A minibinder for Ubiquitin-related modifier 1 homolog, step by step

The starting design is a helical minibinder of 72 residues that rests its first two helices against Ubiquitin-related modifier 1 homolog from Drosophila willistoni. All structures and binding effects here come from calculation, not experiment.

Target sequence: MANDLKLILELSAGAELLFGNIKRRQLSLDGSQKWTIGSLLKWMHANILTRSPELFIQGDTVRPGILVLVNDTDWELLGGLDYELQQNDNILFISTLHGG

Starting design: MSEEEERLREKRQELAAIAILAYRAYRERHKEDLKEAEKLAAEINEAIKKAKSEEEMIKHIEEFINWLKENQ

Structure prediction before any mutation:
Amino acid sequence: MANDLKLILELSAGAELLFGNIKRRQLSLDGSQKWTIGSLLKWMHANILTRSPELFIQGDTVRPGILVLVNDTDWELLGGLDYELQQNDNILFISTLHGG
Amino acid sequence: MSEEEERLREKRQELAAIAILAYRAYRERHKEDLKEAEKLAAEINEAIKKAKSEEEMIKHIEEFINWLKENQ
């Protein structure tokens, strides 16, 4: 019975340094509530971010140099922060040298 | 996961990031008439996801980059 929302969370290109150098982990979130990328970011900030939150989060979203992919698709094509997480989604955060 | 599968996964992630950054750079310069570019970006994301080799992924990226250059 799939009572939890299960996700694969991946960190790449240095983003993993902010999360204890773990590049890939499986998350089980409370399946009785609605989860979006936005609420996932808040959960990650509160539960697994180990240092320097300003290097990952700016305001309500990721720092400008962080790319977010949902099942290898750019999250902006899927609604960004408002994308509703689905069972077994793969969420990838890539730290880049941002241009701006 | 085998070493080859992991290497291909990492290359796929790298190339997807390149496509996203290229599209976003184009979008910064062309705040109007983005429908075709956005459609192509979505198609390139799908093509990269389905590609069987690094060479196939690079071919898709090169076609996308060339389109962006020709439509600047």

Along the binder's first helix, R9 and Q13 reach target E10, while Q13, I20 and L21 lie against the target's strand residues L92, L69 and L67. Further on, binder R24 forms salt bridges with target D74 and E76, and R27 also pairs with that glutamate. From the second helix, N45 and K49 meet the target loop running from N71 to D74, and binder E38 leans on target L77.

Each step is compared with the parent, the best design so far. Residues belong to the binder unless marked as the target's.

What happens with Q13W/L21T, both on the first helix? Predicted binding is weaker, and the starting design remains the parent. There, Q13 hydrogen-bonds to target E10 and L21 covers target L67. The variant cannot be placed reliably on the target, so its contacts cannot show which replacement is responsible.

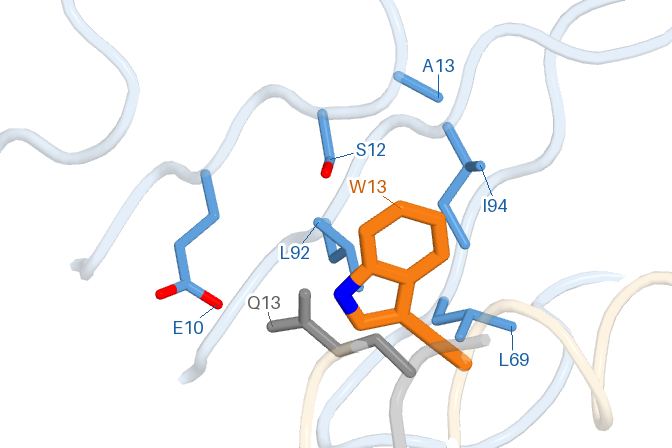
Q13W near target E10, S12, L92 and I94, with the old side chain gray, the new one orange and target residues blue. Throughout, dashed lines are the polar contacts of just the one model drawn; the text counts only contacts that most of the models share.

How does Q13W/N45H fare? It comes out ahead in the prediction and becomes the parent. Tryptophan gives up the hydrogen bond to target E10 but spreads its broad ring over target S12, A13, L92 and I94. On the second helix, histidine shifts a backbone hydrogen bond from target D74 to D72 and lies against target T73 and D74. Either ring could help by burying more surface.

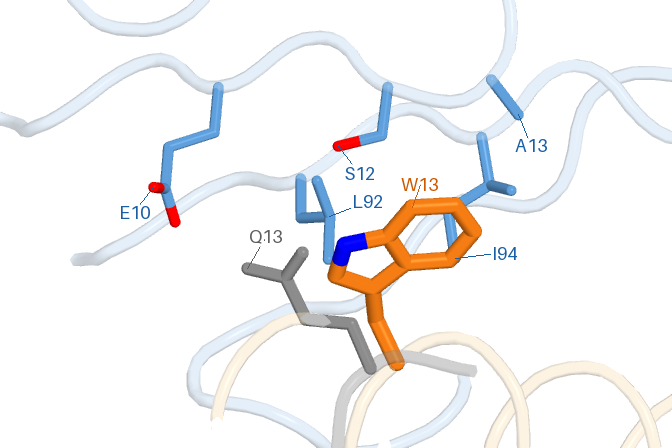
Q13W beside target E10, S12, A13, L92 and I94.

What does A41Y do on the second helix? Predicted affinity is slightly higher, and the replacement is kept. Alanine only grazes target L77, whereas tyrosine rests against target L77 and D74 and hydrogen-bonds to the aspartate. A ring tipped with a hydroxyl plausibly suits a spot where a greasy side chain neighbors an acid.

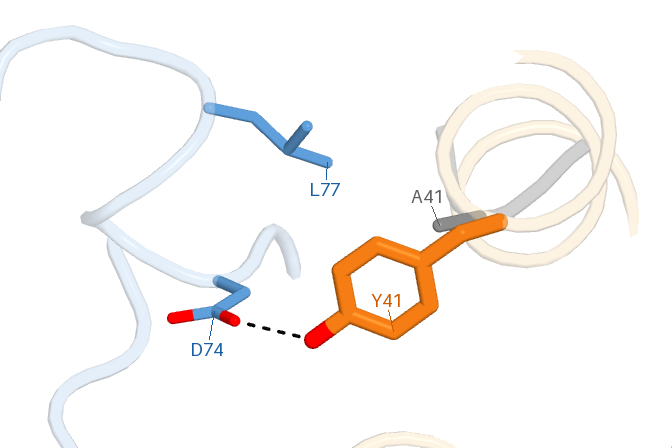
A41Y with target D74 and L77.

Does R27N, late in the first helix, make a difference? The variant falls far behind in the prediction, so R27 stays. Arginine forms a salt bridge with target E76, which the short, neutral asparagine cannot do, and no dependable bound arrangement emerges. Losing positive charge beside this acidic patch is a likely cause.

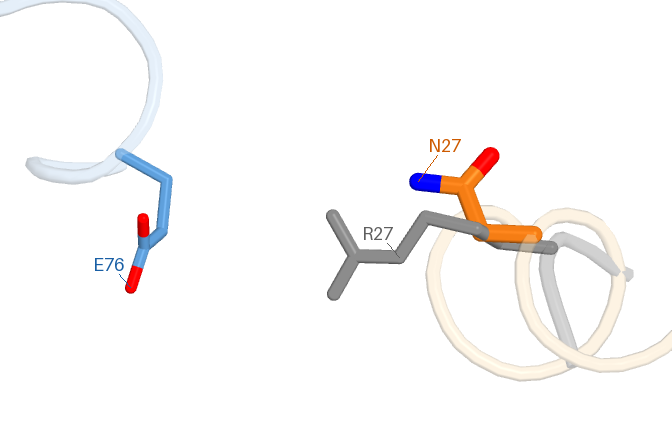
R27N with target E76.

What about L21T by itself? It is disfavored by the calculation and set aside. Leucine sits against target L67 and T96, while the smaller, more polar threonine only brushes target L67 and H98. Elsewhere, W13 trades target I94 for contact with target E10 and a hydrogen bond to target S12, and R12 pairs with target D72. These gains apparently do not repay the lost hydrophobic contact.

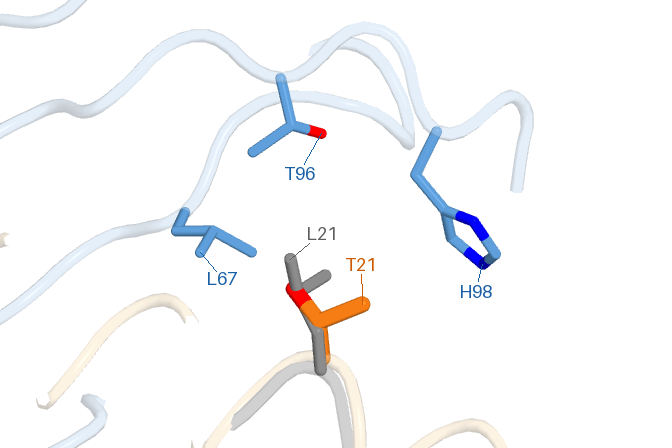
L21T near target L67, T96 and H98.

Where does L34A/A42E, on the second helix, leave the design? Predicted binding is about the same, and the parent stands. Position 34 has no lasting contact with the target as either residue, and position 42 touches target L77 as both. The new glutamate finds no charged partner, and a salt bridge appearing between R12 and target D72 brings no evident benefit.

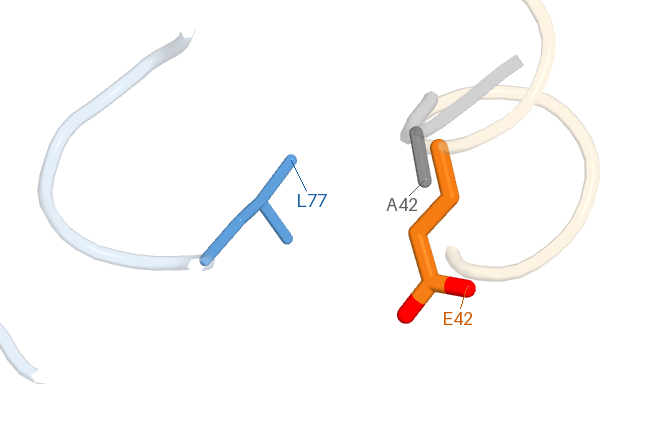
A42E beside target L77.

Does the choice of positive side chain matter in K49R? The calculation has no real preference, so lysine stays. From the second helix, it hydrogen-bonds to target T73 and the backbone of target N71, and leans on target D72. Arginine keeps only the last of these contacts, suggesting that the hydrogen bonds contribute little.

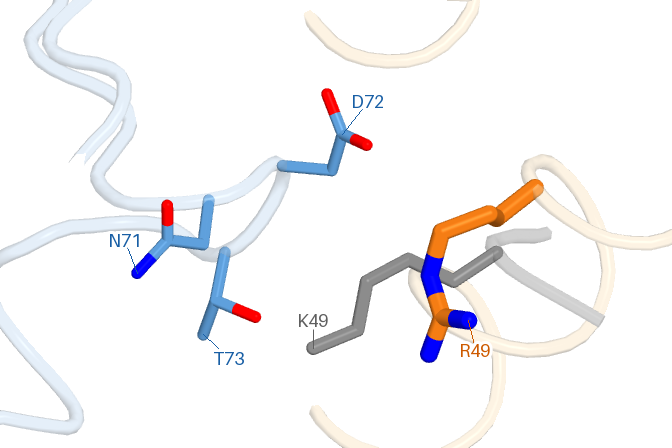
K49R with target N71, D72 and T73.

What if W13Q/H45N restores the starting residues at both positions? Predicted affinity hardly moves, and the parent is retained. Glutamine exchanges contact with target S12 and I94 for its hydrogen bond to target E10, and asparagine bonds to the backbone of target D74 again. The opposite change was favored before Y41 was present, so the pair's value may depend on its surroundings.

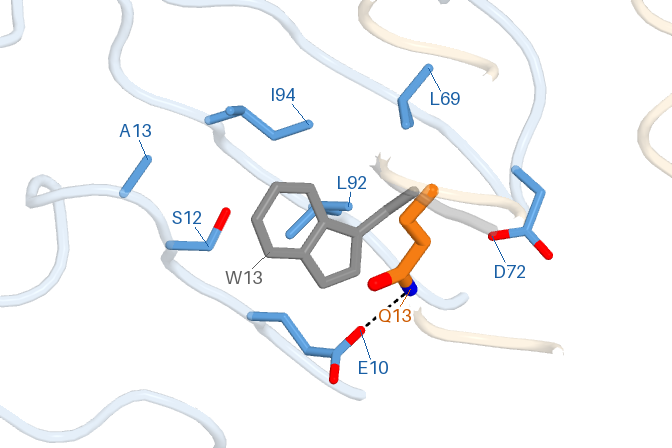
W13Q among target residues including E10, S12, L92 and I94.

And how does W13Q/H45F compare? Predicted binding is far stronger, making this the new parent. Q13 again bonds to target E10, and phenylalanine takes over histidine's contacts with target T73, D74 and L77. This variant differs from the previous one only at position 45, which points to phenylalanine as the source of the gain. Its nonpolar ring may fit better against the leucine and the carbon atoms of the loop.

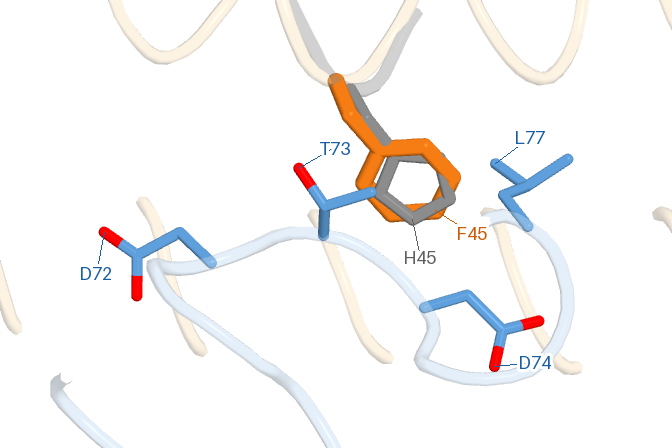
H45F with target D72, T73, D74 and L77.

What follows from R12K/F45N? Predicted affinity is far lower, and neither replacement is kept. On the first helix, lysine preserves arginine's salt bridge to target D72. Asparagine still touches target T73 and L77 but offers target D74 a backbone hydrogen bond in place of a ring, while A42 and K49 lose contacts nearby. Given the preceding comparison, removing phenylalanine is the likelier cause.

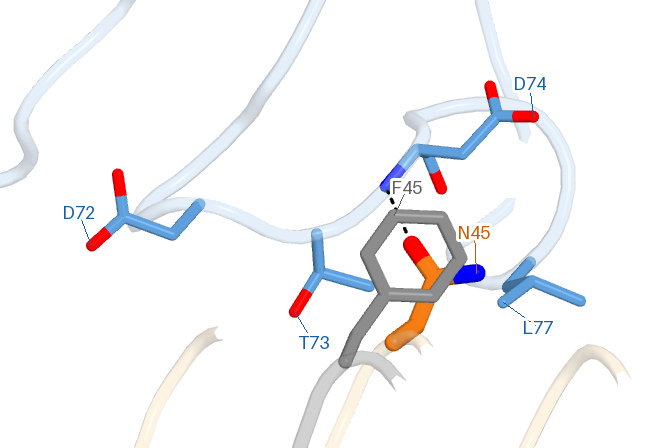
F45N beside target D72, T73, D74 and L77.

How does the calculation treat L21T/M57K? The pair is favored, and both replacements carry forward. Threonine again loosens the contact with target L67. On the third helix, where methionine had no steady partner, lysine forms a salt bridge with target D72. A17 also meets target I94, and F45 extends to target D72. Since L21T alone was disfavored in an earlier parent, the new charge pair probably supplies the gain, though M57K is not tested alone.

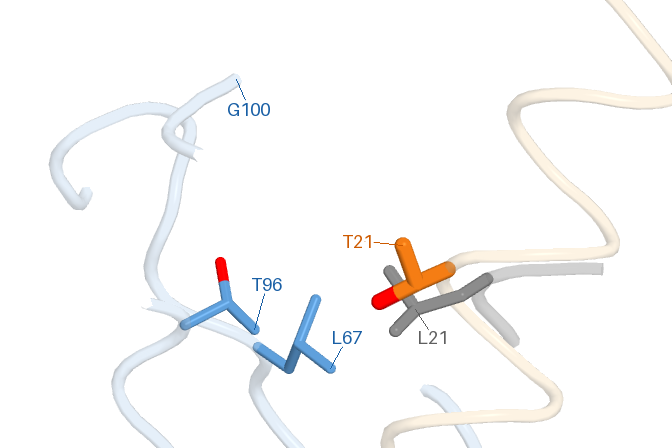
L21T near target L67, T96 and G100.

What happens when R12N/R24F replaces two arginines on the first helix? The prediction is about level, and the parent stays. Asparagine scarcely reaches target D72, and phenylalanine lies against target E76 without the former salt bridges to target D74 and E76. Even R27 loses its bridge, so that bond alone cannot explain the R27N result. New links from R9 to target D72 and N90 may compensate.

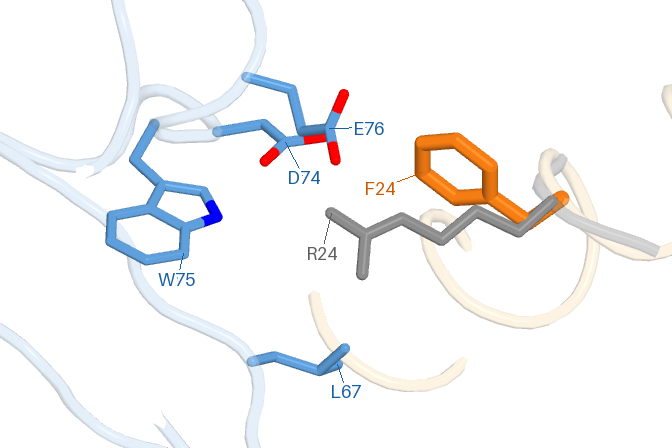
R24F with target L67, D74, W75 and E76.

Does E6R/R9T, early in the first helix, shift the balance? Predicted binding is essentially unchanged, and the pair is left behind. Position 6 has no stable contact before or after. Threonine at position 9 loses the salt bridge to target E10 but also removes a positive charge from beside target R24, so the two effects may cancel.

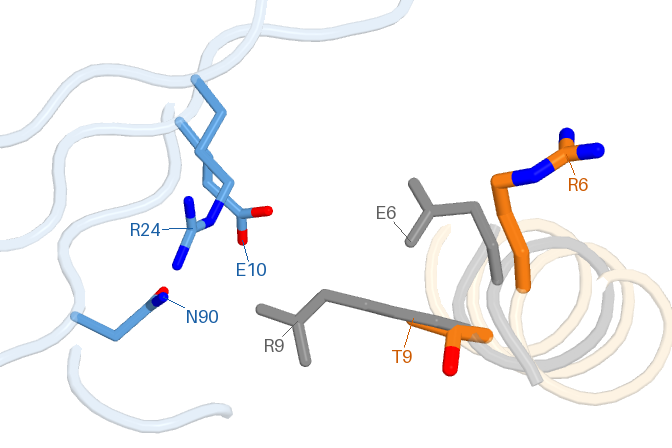
R9T and E6R near target E10, R24 and N90.

What comes of Q13V/F45S? The variant roughly ties with the parent in the prediction and is not adopted. Valine drops the hydrogen bond to target E10 and touches target I94 as well as L92, while serine only skims target T73 and L77. The contacts do not explain why losing phenylalanine is tolerated here. Valine may compensate, or the ring may matter less now that K57 holds the same loop.

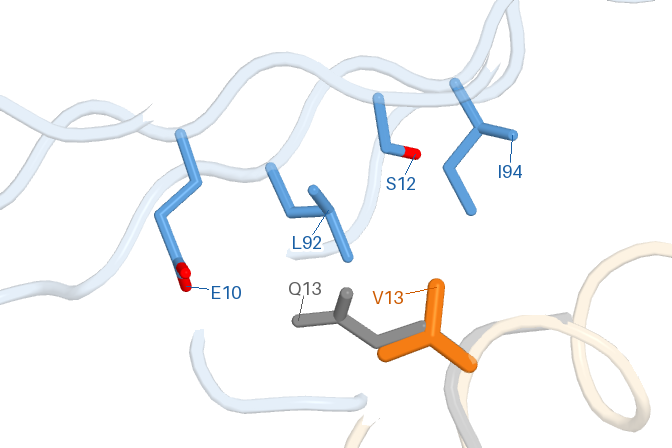
Q13V beside target E10, S12, L92 and I94.

Does S53D, in a binder loop, have an effect? Predicted affinity stays about where it was, and serine remains. Neither side chain makes a steady contact with the target, so the added negative charge is probably too distant to matter.

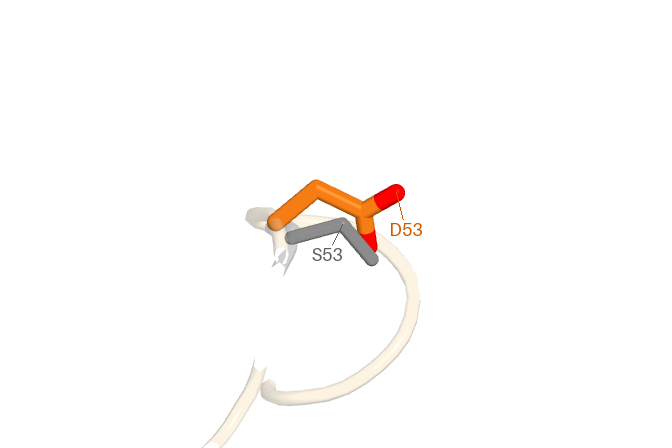
S53D, with no target residue close enough to be drawn.

What does the longer side chain of A17M bring to the first helix? It leaves predicted binding much the same, and the parent keeps alanine. Methionine retains the contact with target I94 and adds target L67 and T96. The cost of holding a flexible side chain still may offset the extra surface it covers.

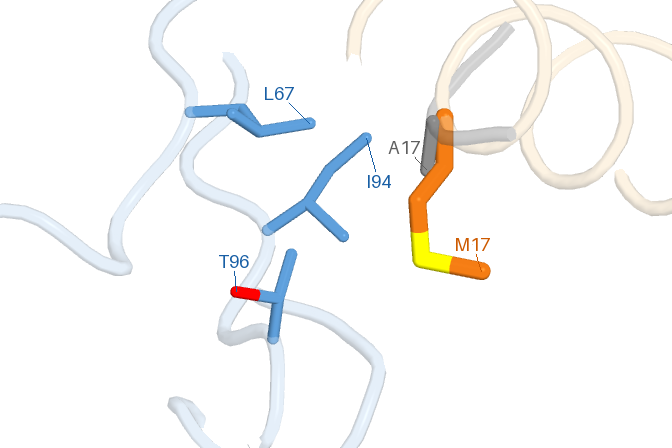
A17M with target L67, I94 and T96.

How do the two valines of R9V/Q13V fare? The calculation neither favors nor disfavors them, so the parent holds. Both positions lose their polar bonds to target E10, while V13 rests on target L92 and I94 and V9 has no regular partner. Added nonpolar contact and relief of the repulsion from target R24 may balance the loss.

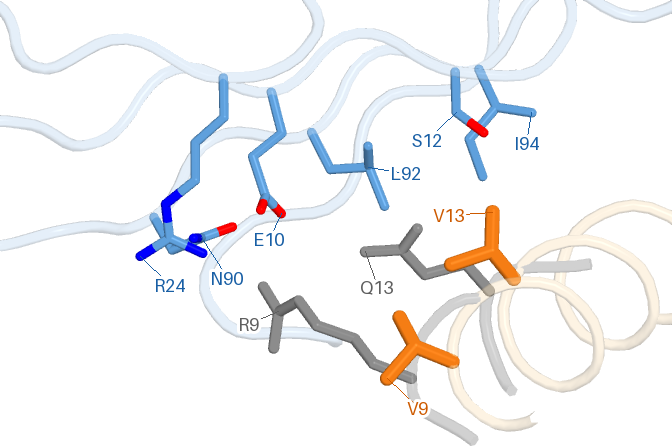
Q13V and R9V among target residues including E10, R24, L92 and I94.

What is the result of R12H? Predicted affinity is higher, and this variant becomes the parent. Histidine lies against target D72 in place of arginine's salt bridge. R9 now pairs with that aspartate and M1 touches target R24, although E54 also comes near the like charge of target D72. With K57 already serving the aspartate, a compact ring may fit better than another long cation, but the contacts do not settle the reason.

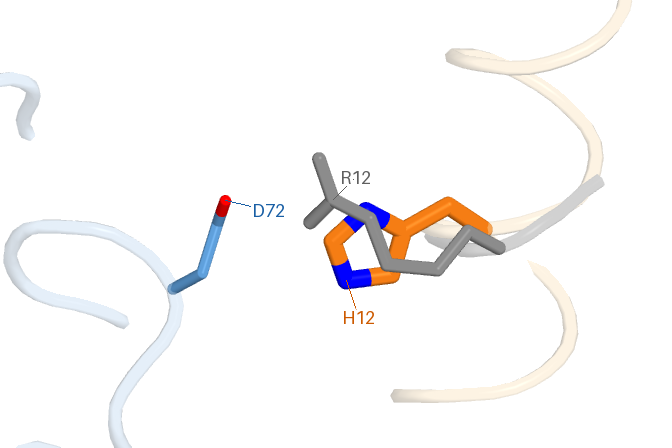
R12H beside target D72.

And what of E10K/H12K, both on the first helix? Predicted binding is little changed, and the parent is kept. Binder position 10 loses its salt bridge to target K23, while K12 gains one to target D72. The bridges from R9 to target D72 and from E6 to target R24 also disappear. Charge pairs in this region seem able to rearrange at little cost.

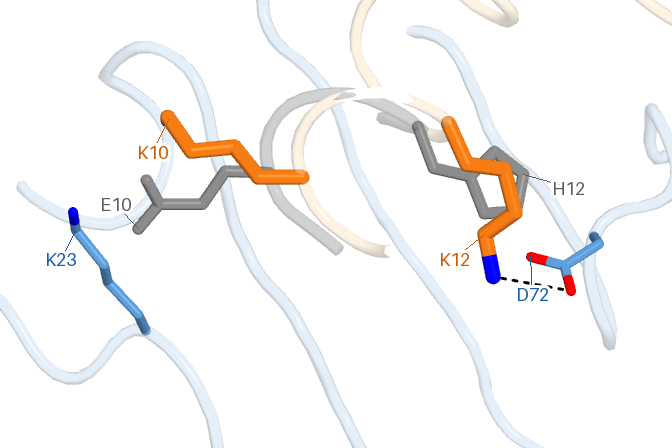
H12K and E10K with target K23 and D72.

The best design overall carries R12H/L21T/A41Y/N45F/M57K. It comes out far ahead of the starting design in the prediction, and its interface is modelled with confidence.

Its sequence: MSEEEERLREKHQELAAIAITAYRAYRERHKEDLKEAEKLYAEIFEAIKKAKSEEEKIKHIEEFINWLKENQ

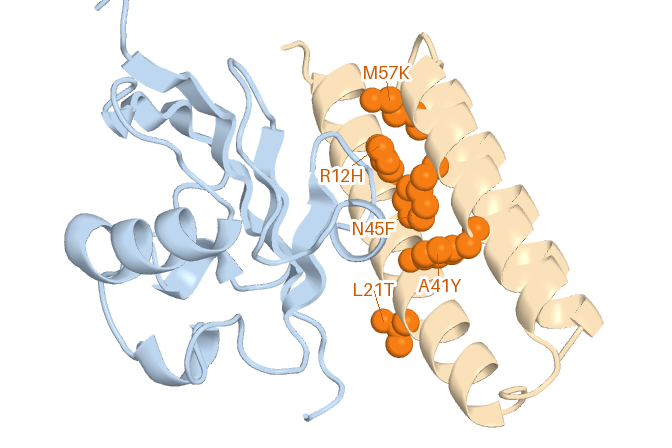
The whole final complex, with the target pale blue, the binder pale orange and side chains that differ from the start as orange spheres.

The predictions favor a binder that meets the target's acidic stretch from D72 to L77 with rings and well-placed positive charges. Tyrosine at binder position 41 gives a small gain against target D74 and L77. Phenylalanine at 45 gives a large one, although a later parent tolerates serine there together with V13. Around target D72, the favored combination is histidine at 12 and lysine at 57, and opposite target E76 it is arginine at 27.

On the target's strands, the favored design lays Q13, A17 and I20 over nonpolar side chains, and extra bulk at 17 brings no predicted benefit. Leucine is preferred to threonine at 21 in the only direct comparison, even though the best design carries threonine. The calculations argue against asparagine at 27 and against trading the phenylalanine at 45 for asparagine. They show little reward for reshuffling charges at 6, 9 and 10, or for changing positions such as 34 and 53 that stay clear of the target.